Researcher: How does a binder cover a surface where aromatic rings sit beside acidic side chains? Burying the rings pays, but burying a charge without a partner is costly. That is the problem on immunity protein 50 of a polymorphic toxin system from Burkholderiaceae, and the binder is a nanobody.

The target sequence is: MRLTLEPLWRDYDGMLQLGFSMQGSGFAAEIDFYAYPESIETFGRSLYEFPLSSTDEVVFENGSNAPNAYSWLVLRAFVFDGVGHSALEVECQRNGTRLVSARSRFAVELEPATINRLGSELANWASSAGDESFVFDSGQR

The starting nanobody is: QLQLVESGGGLVQAGGSMRLSCAASRNIDDMFMGWHRQAPGKQRELVAKINGGYIHYADSVKGRFTISRDNTKNTVYLQMNSLKVEDTAVYYCAAQDRYTNEVYWGQGTQVTVSS

Co-folded model of the target and the binder:
């Protein structure tokens, strides 16, 4: 699994426009979204502590799935069995004309330690103001 | 240069509604627009922004406030519903040119919410 955040622009109060991409399991998701670095840092810290239970779930949700929303991006780390096997799921939606609109949803099984590493790297990147491209490679299929 | 002029502030009872307007002196098609506020003794904080098609609200105002823009009138609005005493502040309009990164501020309009 490979996940990237590309800083496209930063506004005057620190909000980033980010190009998101995630690839795994033969599928891809790509979307741009707006976020403050602090929201990404918070998500990263929660991923670092994942899982807190055999039913734990950590969610980053940006935007909404409403028809008039700019974008919708959901990243979900979750335990999918009673024994602690875990996954990272992406769901995203871009609205527009038939030529522009798109939706993607898939999950990649990841070890909890890999999710924790993603979390620490996201938190570190976000705390450094998110000025450079973020690239994460799980080394897992 | 861009000038921003806020209007629509005043005194309102808690639970009431108010609409602020921000008139720009020229075309705002390429501007990211926002509303900030500063309460007595506090730092200025973001209320709402509209960056292209993207809209963001501070948690404290979600579901109560609505930002919108009318580019044909070079105007940005803030509809404020279910007002609370803690919404009392000076409200500032802000604009940022997406190409030059230049930032412009209005002089502010006072909103006072009484119980």
């Amino acid at each position: 699994m490979r996940l990237t955040l590309e800083p496209l622009w930063r506004d005057y109060d620190g909000m980033l426009q980010l190009g998101f991409s995630m690839q795994g399991s033969g599928f891809a998701a790509e979307i741009d979204f707006y976020a403050y670095p602090e929201s990404i840092e918070t998500f990263g810290r929660s991923l670092y502590e994942f899982p807190l239970s055999s039913t734990d779930e950590v969610v980053f949700e940006n935007g909404s799935n409403a028809p008039n929303a700019y974008s919708w991006l959901v990243l979900r780390a979750f335990v999918f069995d009673g024994v602690g096997h875990s996954a990272l799921e992406v769901e995203c939606q871009r609205n527009g004309t038939r030529l522009v609109s798109a939706r993607s949803r898939f999950a990649v099984e990841l070890e909890p330690a890999t999710i924790n590493r993603l979390g620490s790297e996201l938190a570190n990147w976000a705390s450094s103001a998110g000025d450079e491209s973020f690239v994460f490679d799980s080394g897992q299929r | 240069q861009l000038q921003l002029v806020e209007s629509g502030g005043g005194l309102v009872q808690a639970g009431g509604s108010m609409r602020l307007s921000c008139a720009a002196s020229r075309n705002i098609d390429d501007m990211f627009m926002g509303w900030h506020r500063q309460a007595p003794g506090k730092q200025r904080e973001l209320v709402a922004k509209i960056n292209g098609g993207y809209i963001h609200y501070a948690d404290s105002v979600k579901g109560r406030f609505t930002i919108s823009r009318d580019n044909t009138k070079n105007t940005v609005y803030l509809q404020m519903n279910s007002l609370k005493v803690e919404d009392t502040a000076v409200y500032y309009c802000a604009a940022q040119d997406r190409y030059t990164n230049e930032v412009y501020w209005g002089q502010g309009t006072q909103v006072t919410v009484s119980s």

Modeller: Every structure and binding outcome here is computed, not measured. Numbering runs sequentially along each chain, without an antibody scheme. Each variant builds on the running best, initially the starting nanobody.

Researcher: Is the F32Y/Q96K variant's binding stronger or weaker?

Modeller: Weaker, by prediction. It adds a hydroxyl in CDR1 and a positive charge in CDR3. Neither it nor the start has a reliable placement on the target, so contacts cannot explain the difference. The start stays.

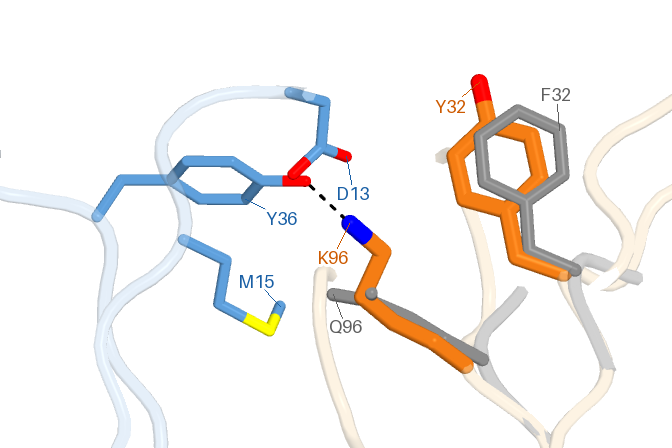
F32Y/Q96K near target D13, M15 and Y36, with the old binder laid onto the new pose, old side chains gray, new ones orange and target residues blue. Here and below, any dashes link polar atoms that lie close in one sampled model; the discussion ignores those that don't recur across predictions.

Researcher: Weaker or stronger: the binder with F32V/N51I?

Modeller: Far stronger in the model, and it becomes the running best. A defined interface appears, with V32 in CDR1 against target W9 and I51 in CDR2 against target Y34. Compact hydrocarbon side chains plausibly suit these rings, though neither mutation can be credited alone.

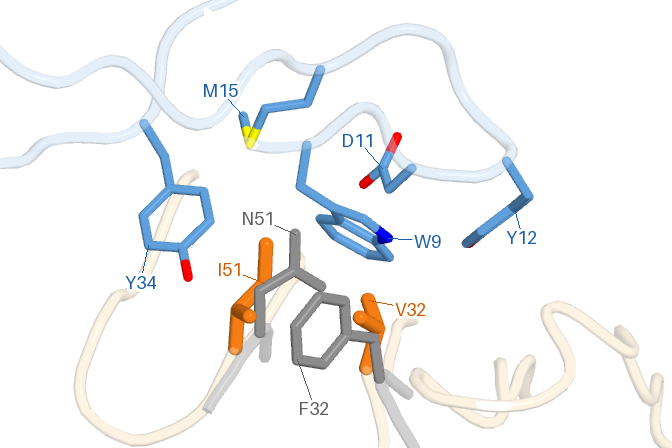
F32V/N51I with target W9, D11, Y12, M15 and Y34.

Researcher: Could K49H/A94S boost binding?

Modeller: No, predicted binding falls sharply, and the placement becomes uncertain. Binder K49 in CDR2 forms salt bridges with target D11 and D13 and a hydrogen bond to target Y36, whereas A94 in CDR3 only grazes target Y12. Histidine, shorter and mostly neutral, probably cannot serve those acids, although the serine may also cost something.

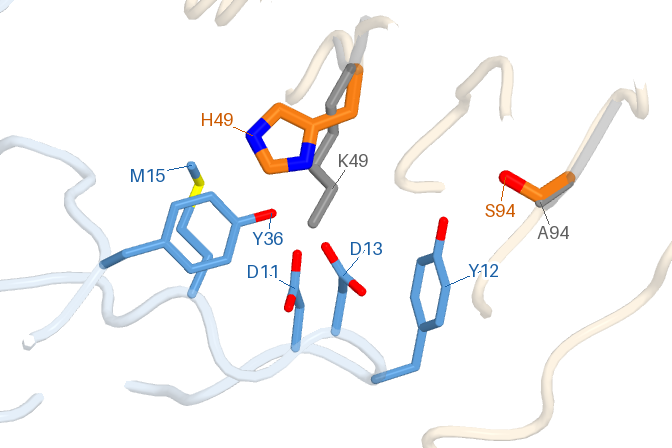
K49H/A94S laid onto the earlier pose, near target D11, Y12, D13 and Y36.

Researcher: Which binds more tightly, the Q96L/R98H variant or the running best?

Modeller: The running best, by a wide predicted margin. In CDR3, Q96 lies against target W9, D11 and Y12 and hydrogen-bonds to the Y12 backbone. Binder R98 rests on W9 and hydrogen-bonds to target Q17 and Y34. The variant has no dependable pose, perhaps partly because leucine's side chain cannot make glutamine's hydrogen bond.

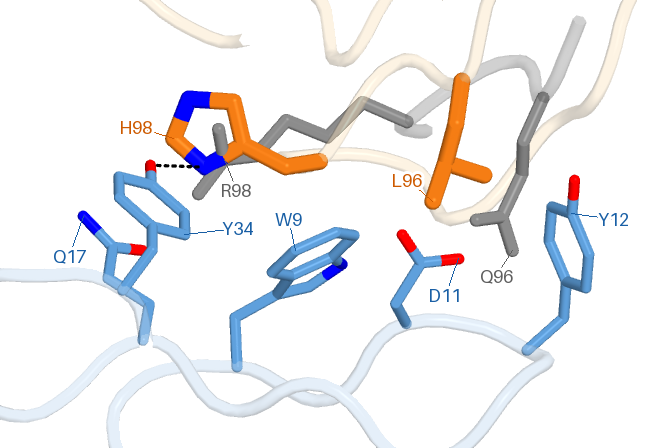
Q96L/R98H with target W9, D11, Y12, Q17 and Y34.

Researcher: Would K49Y/N101L mature affinity?

Modeller: No, it badly erodes predicted affinity and leaves no clear binding mode. N101 in CDR3 only brushes target W9, so the likelier cause is losing binder K49's charge beside target D11 and D13.

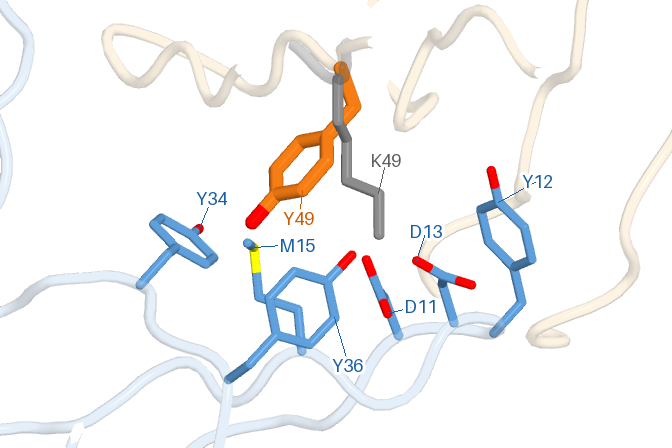
K49Y laid onto the earlier pose, near target D11, D13, M15 and Y36.

Researcher: Which word fits binding with G53P/Y54H, stronger or weaker?

Modeller: Neither; it is predicted to be about equal, so the running best stays. In CDR2, proline leans on target Y70, which glycine hardly reaches. Histidine keeps tyrosine's contacts with target Y34 and Y70, loses target M15, and trades a hydrogen bond to the Y34 backbone for one to target S71. Gains and losses may cancel.

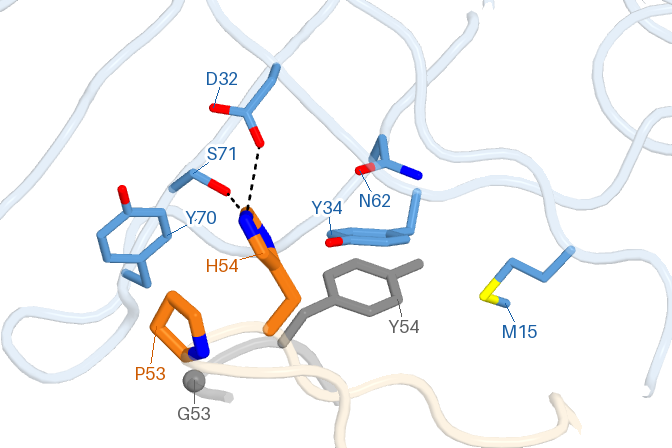
G53P/Y54H with target M15, Y34, Y70 and S71.

Researcher: Is the binder weaker or stronger with I51L/R98N?

Modeller: Much weaker, the model predicts, with no settled pose. Leucine branches differently from isoleucine and may fit target Y34 poorly, while asparagine lacks arginine's reach toward target Q17 and Y34. Either could be responsible.

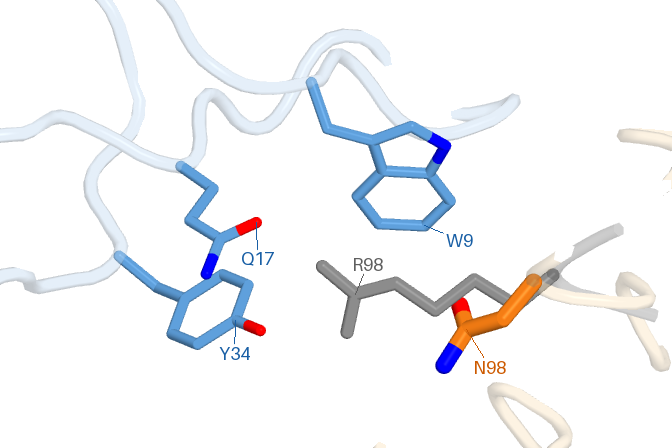
R98N with target W9, Q17 and Y34.

Researcher: Could Y54I/R98D boost binding?

Modeller: No, binding is expected to stay level, and neither mutation is kept. Binder I54 still meets target Y34 and Y70 but loses M15 and the backbone hydrogen bond. Binder D98 stays against target W9 without arginine's hydrogen bonds. New contacts may compensate: binder V32 reaches target Y12, and binder I51 reaches target D11 and M15. A positive charge at 98 thus seems dispensable, at least here.

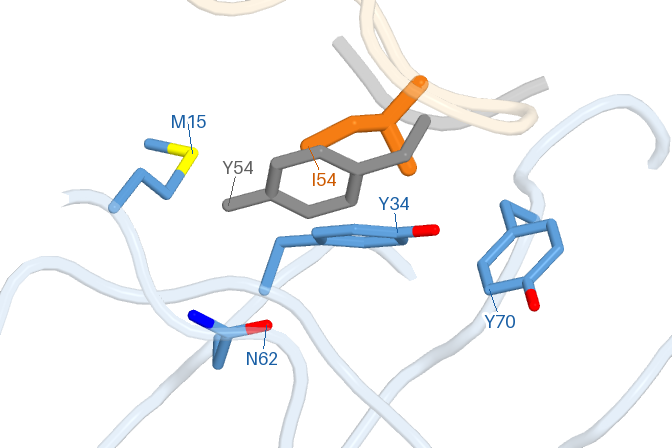
Y54I with target M15, Y34, N62 and Y70.

Researcher: Compare the I51N/H56K variant with the running best: which binds more tightly?

Modeller: The running best is predicted to bind far more tightly, and the variant cannot be placed reliably. Restoring asparagine puts a polar amide where binder I51 meets target Y34. Lysine replaces the H56 ring in CDR2, which lies against target M15 and Y36. Both could spoil nonpolar packing.

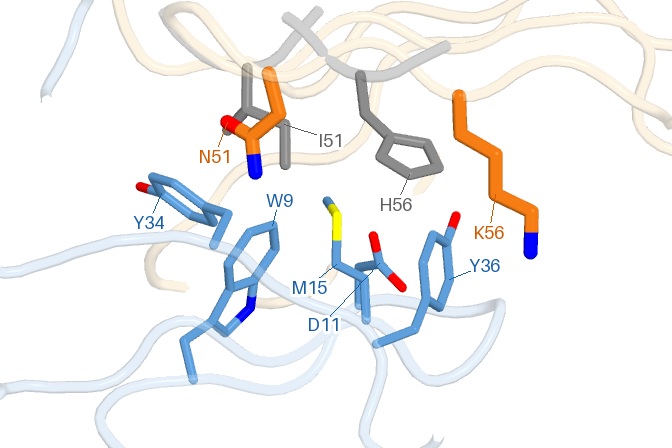
I51N/H56K with target W9, M15, Y34 and Y36.

Researcher: Would Y54I/N101F count as affinity maturation?

Modeller: No, computed affinity drops steeply, and the pose becomes unclear. Isoleucine replaces binder Y54 against target M15, Y34 and Y70, but that is tolerated alongside R98D. Suspicion therefore falls on the bulky phenylalanine, though binder N101's faint contact with target W9 hardly explains such a loss.

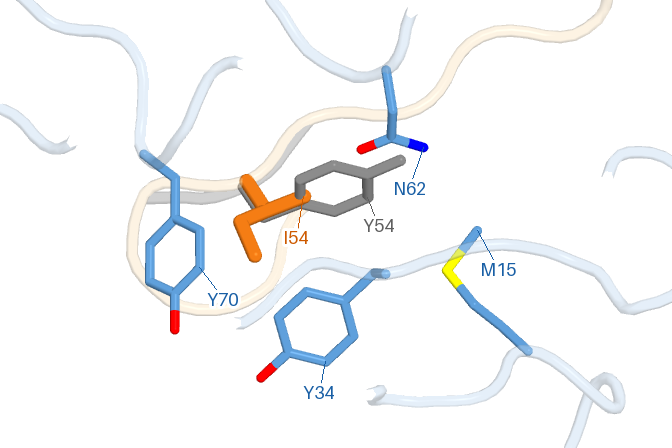
Y54I laid onto the earlier pose, near target M15, Y34 and Y70.

Researcher: Stronger or weaker: how does the G53R/Y54F variant bind?

Modeller: Stronger, by prediction, and it becomes the running best. Where glycine only skims target Y70, binder R53 lies against the ring and hydrogen-bonds to the backbone of target A69. Binder F54 gives up tyrosine's hydrogen bond but keeps its packing with target M15, Y34 and Y70. The ring appears sufficient there, and arginine's added reach may supply the gain.

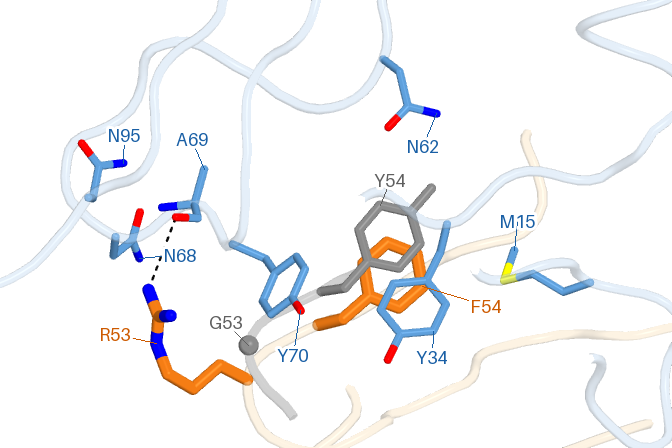
G53R/Y54F with target M15, Y34, A69, Y70 and N95.

Researcher: Weaker or stronger with V32L/A94M?

Modeller: Stronger in the model, so both mutations join the running best. Binder L32 extends valine's contact with target W9 to D11 and Y12, while M94, like alanine in the preceding design, meets Y12. Elsewhere, binder K49 gains target M15 and binder I51 gains W9. Binder H56 loses M15, and binder V103 and W105 lose Y12. The larger side chains plausibly fill the space around W9 and Y12 better.

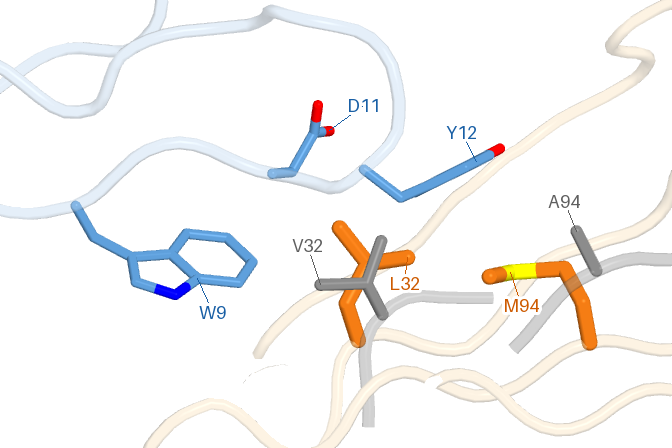
V32L/A94M with target W9, D11 and Y12.

Researcher: Could M94Y/Q96R tighten the binder's hold?

Modeller: No, it is expected to loosen it greatly, and no trustworthy pose remains. Binder M94 and Q96 both sit against target Y12, with Q96 also touching W9 and D11. Bulkier replacements may crowd this patch and break the hydrogen bond to the Y12 backbone, despite an acid near the arginine.

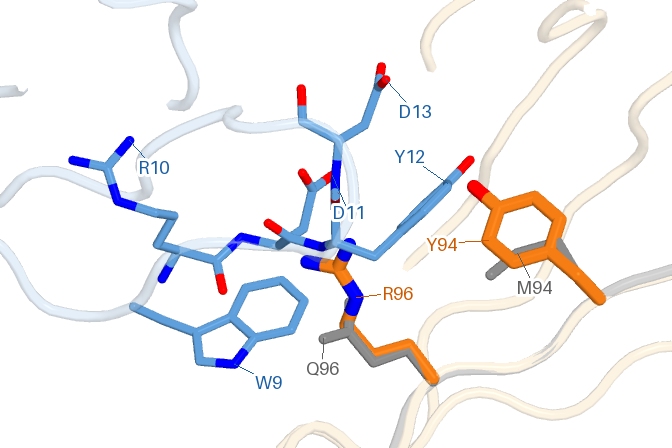
M94Y/Q96R laid onto the earlier pose, near target W9, D11 and Y12.

Researcher: Between the K49V/I51E variant and the running best, which binds more tightly?

Modeller: The running best, by a large computed margin; the variant's placement is unresolved. Valine cannot make lysine's salt bridges to target D11 and D13, and glutamate puts a charge where isoleucine meets target W9 and Y34. Both make the binder more negative, which probably suits this acidic patch poorly.

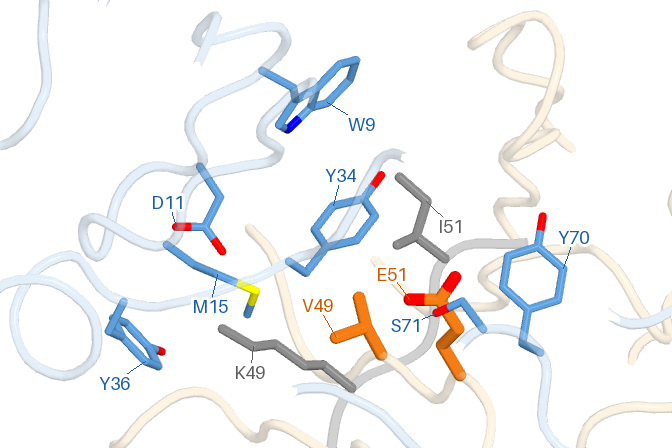
K49V/I51E with target W9, D11, M15, Y34 and Y36.

Researcher: Would I51V/M94A be an affinity-maturing change?

Modeller: No, predicted affinity stays flat, and the running best stands. Binder V51 keeps target Y34 but loses W9. Alanine at 94 scarcely reaches target Y12, yet binder V103 and W105 regain that ring, possibly standing in for methionine.

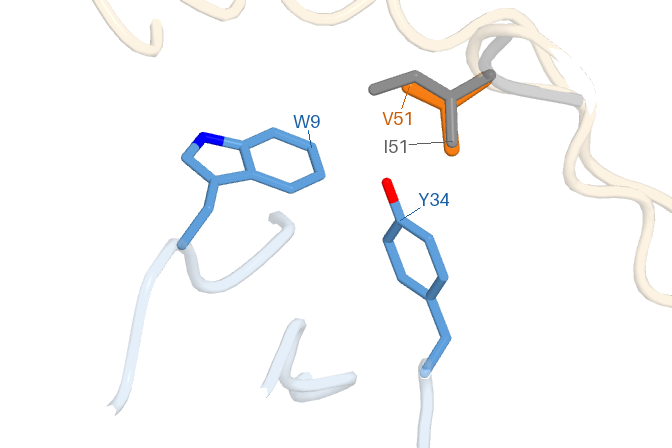
I51V with target W9 and Y34.

Researcher: Which design is best overall?

Modeller: The one carrying F32L/N51I/G53R/Y54F/A94M relative to the start. It is predicted to bind far better, with a confidently modelled interface.

Its sequence is: QLQLVESGGGLVQAGGSMRLSCAASRNIDDMLMGWHRQAPGKQRELVAKIIGRFIHYADSVKGRFTISRDNTKNTVYLQMNSLKVEDTAVYYCMAQDRYTNEVYWGQGTQVTVSS

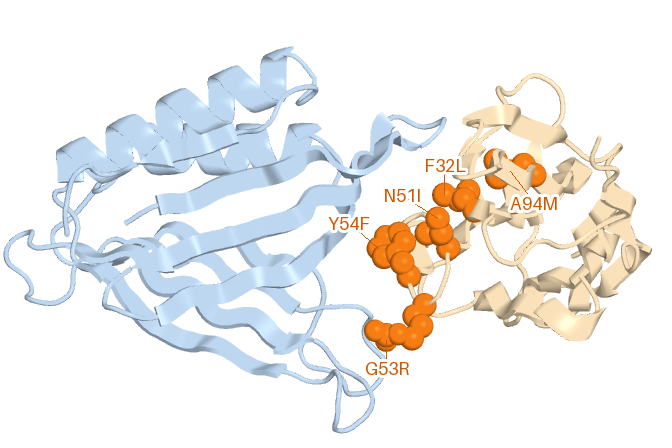
The whole final complex, with the target pale blue, the binder pale orange and side chains that differ from the start as orange spheres.

Researcher: What does this target want from a binder?

Modeller: The predictions favor nonpolar packing around well-placed polar partners, though paired mutations make each position's role an inference. Binder K49 pairs with target D11 and D13, and binder Q96 hydrogen-bonds to the backbone of target Y12. Every variant replacing either fares worse. Framework H36 also hydrogen-bonds to Y12, and binder H56 covers target Y36.

Around target W9, Y12 and Y34, they favor an aliphatic residue such as leucine at binder position 32, isoleucine or valine at 51, and methionine or alanine at 94. Near target Y70, they favor phenylalanine at 54 with arginine at 53, which in the final model hydrogen-bonds to the backbones of target Y70 and N95. Binder positions 54 and 98 allow some latitude.

They argue against removing the charge at 49, making 51 polar, crowding 94 and 96 together, or putting a large hydrophobe in place of binder N101, which ends up hydrogen-bonded to target W9.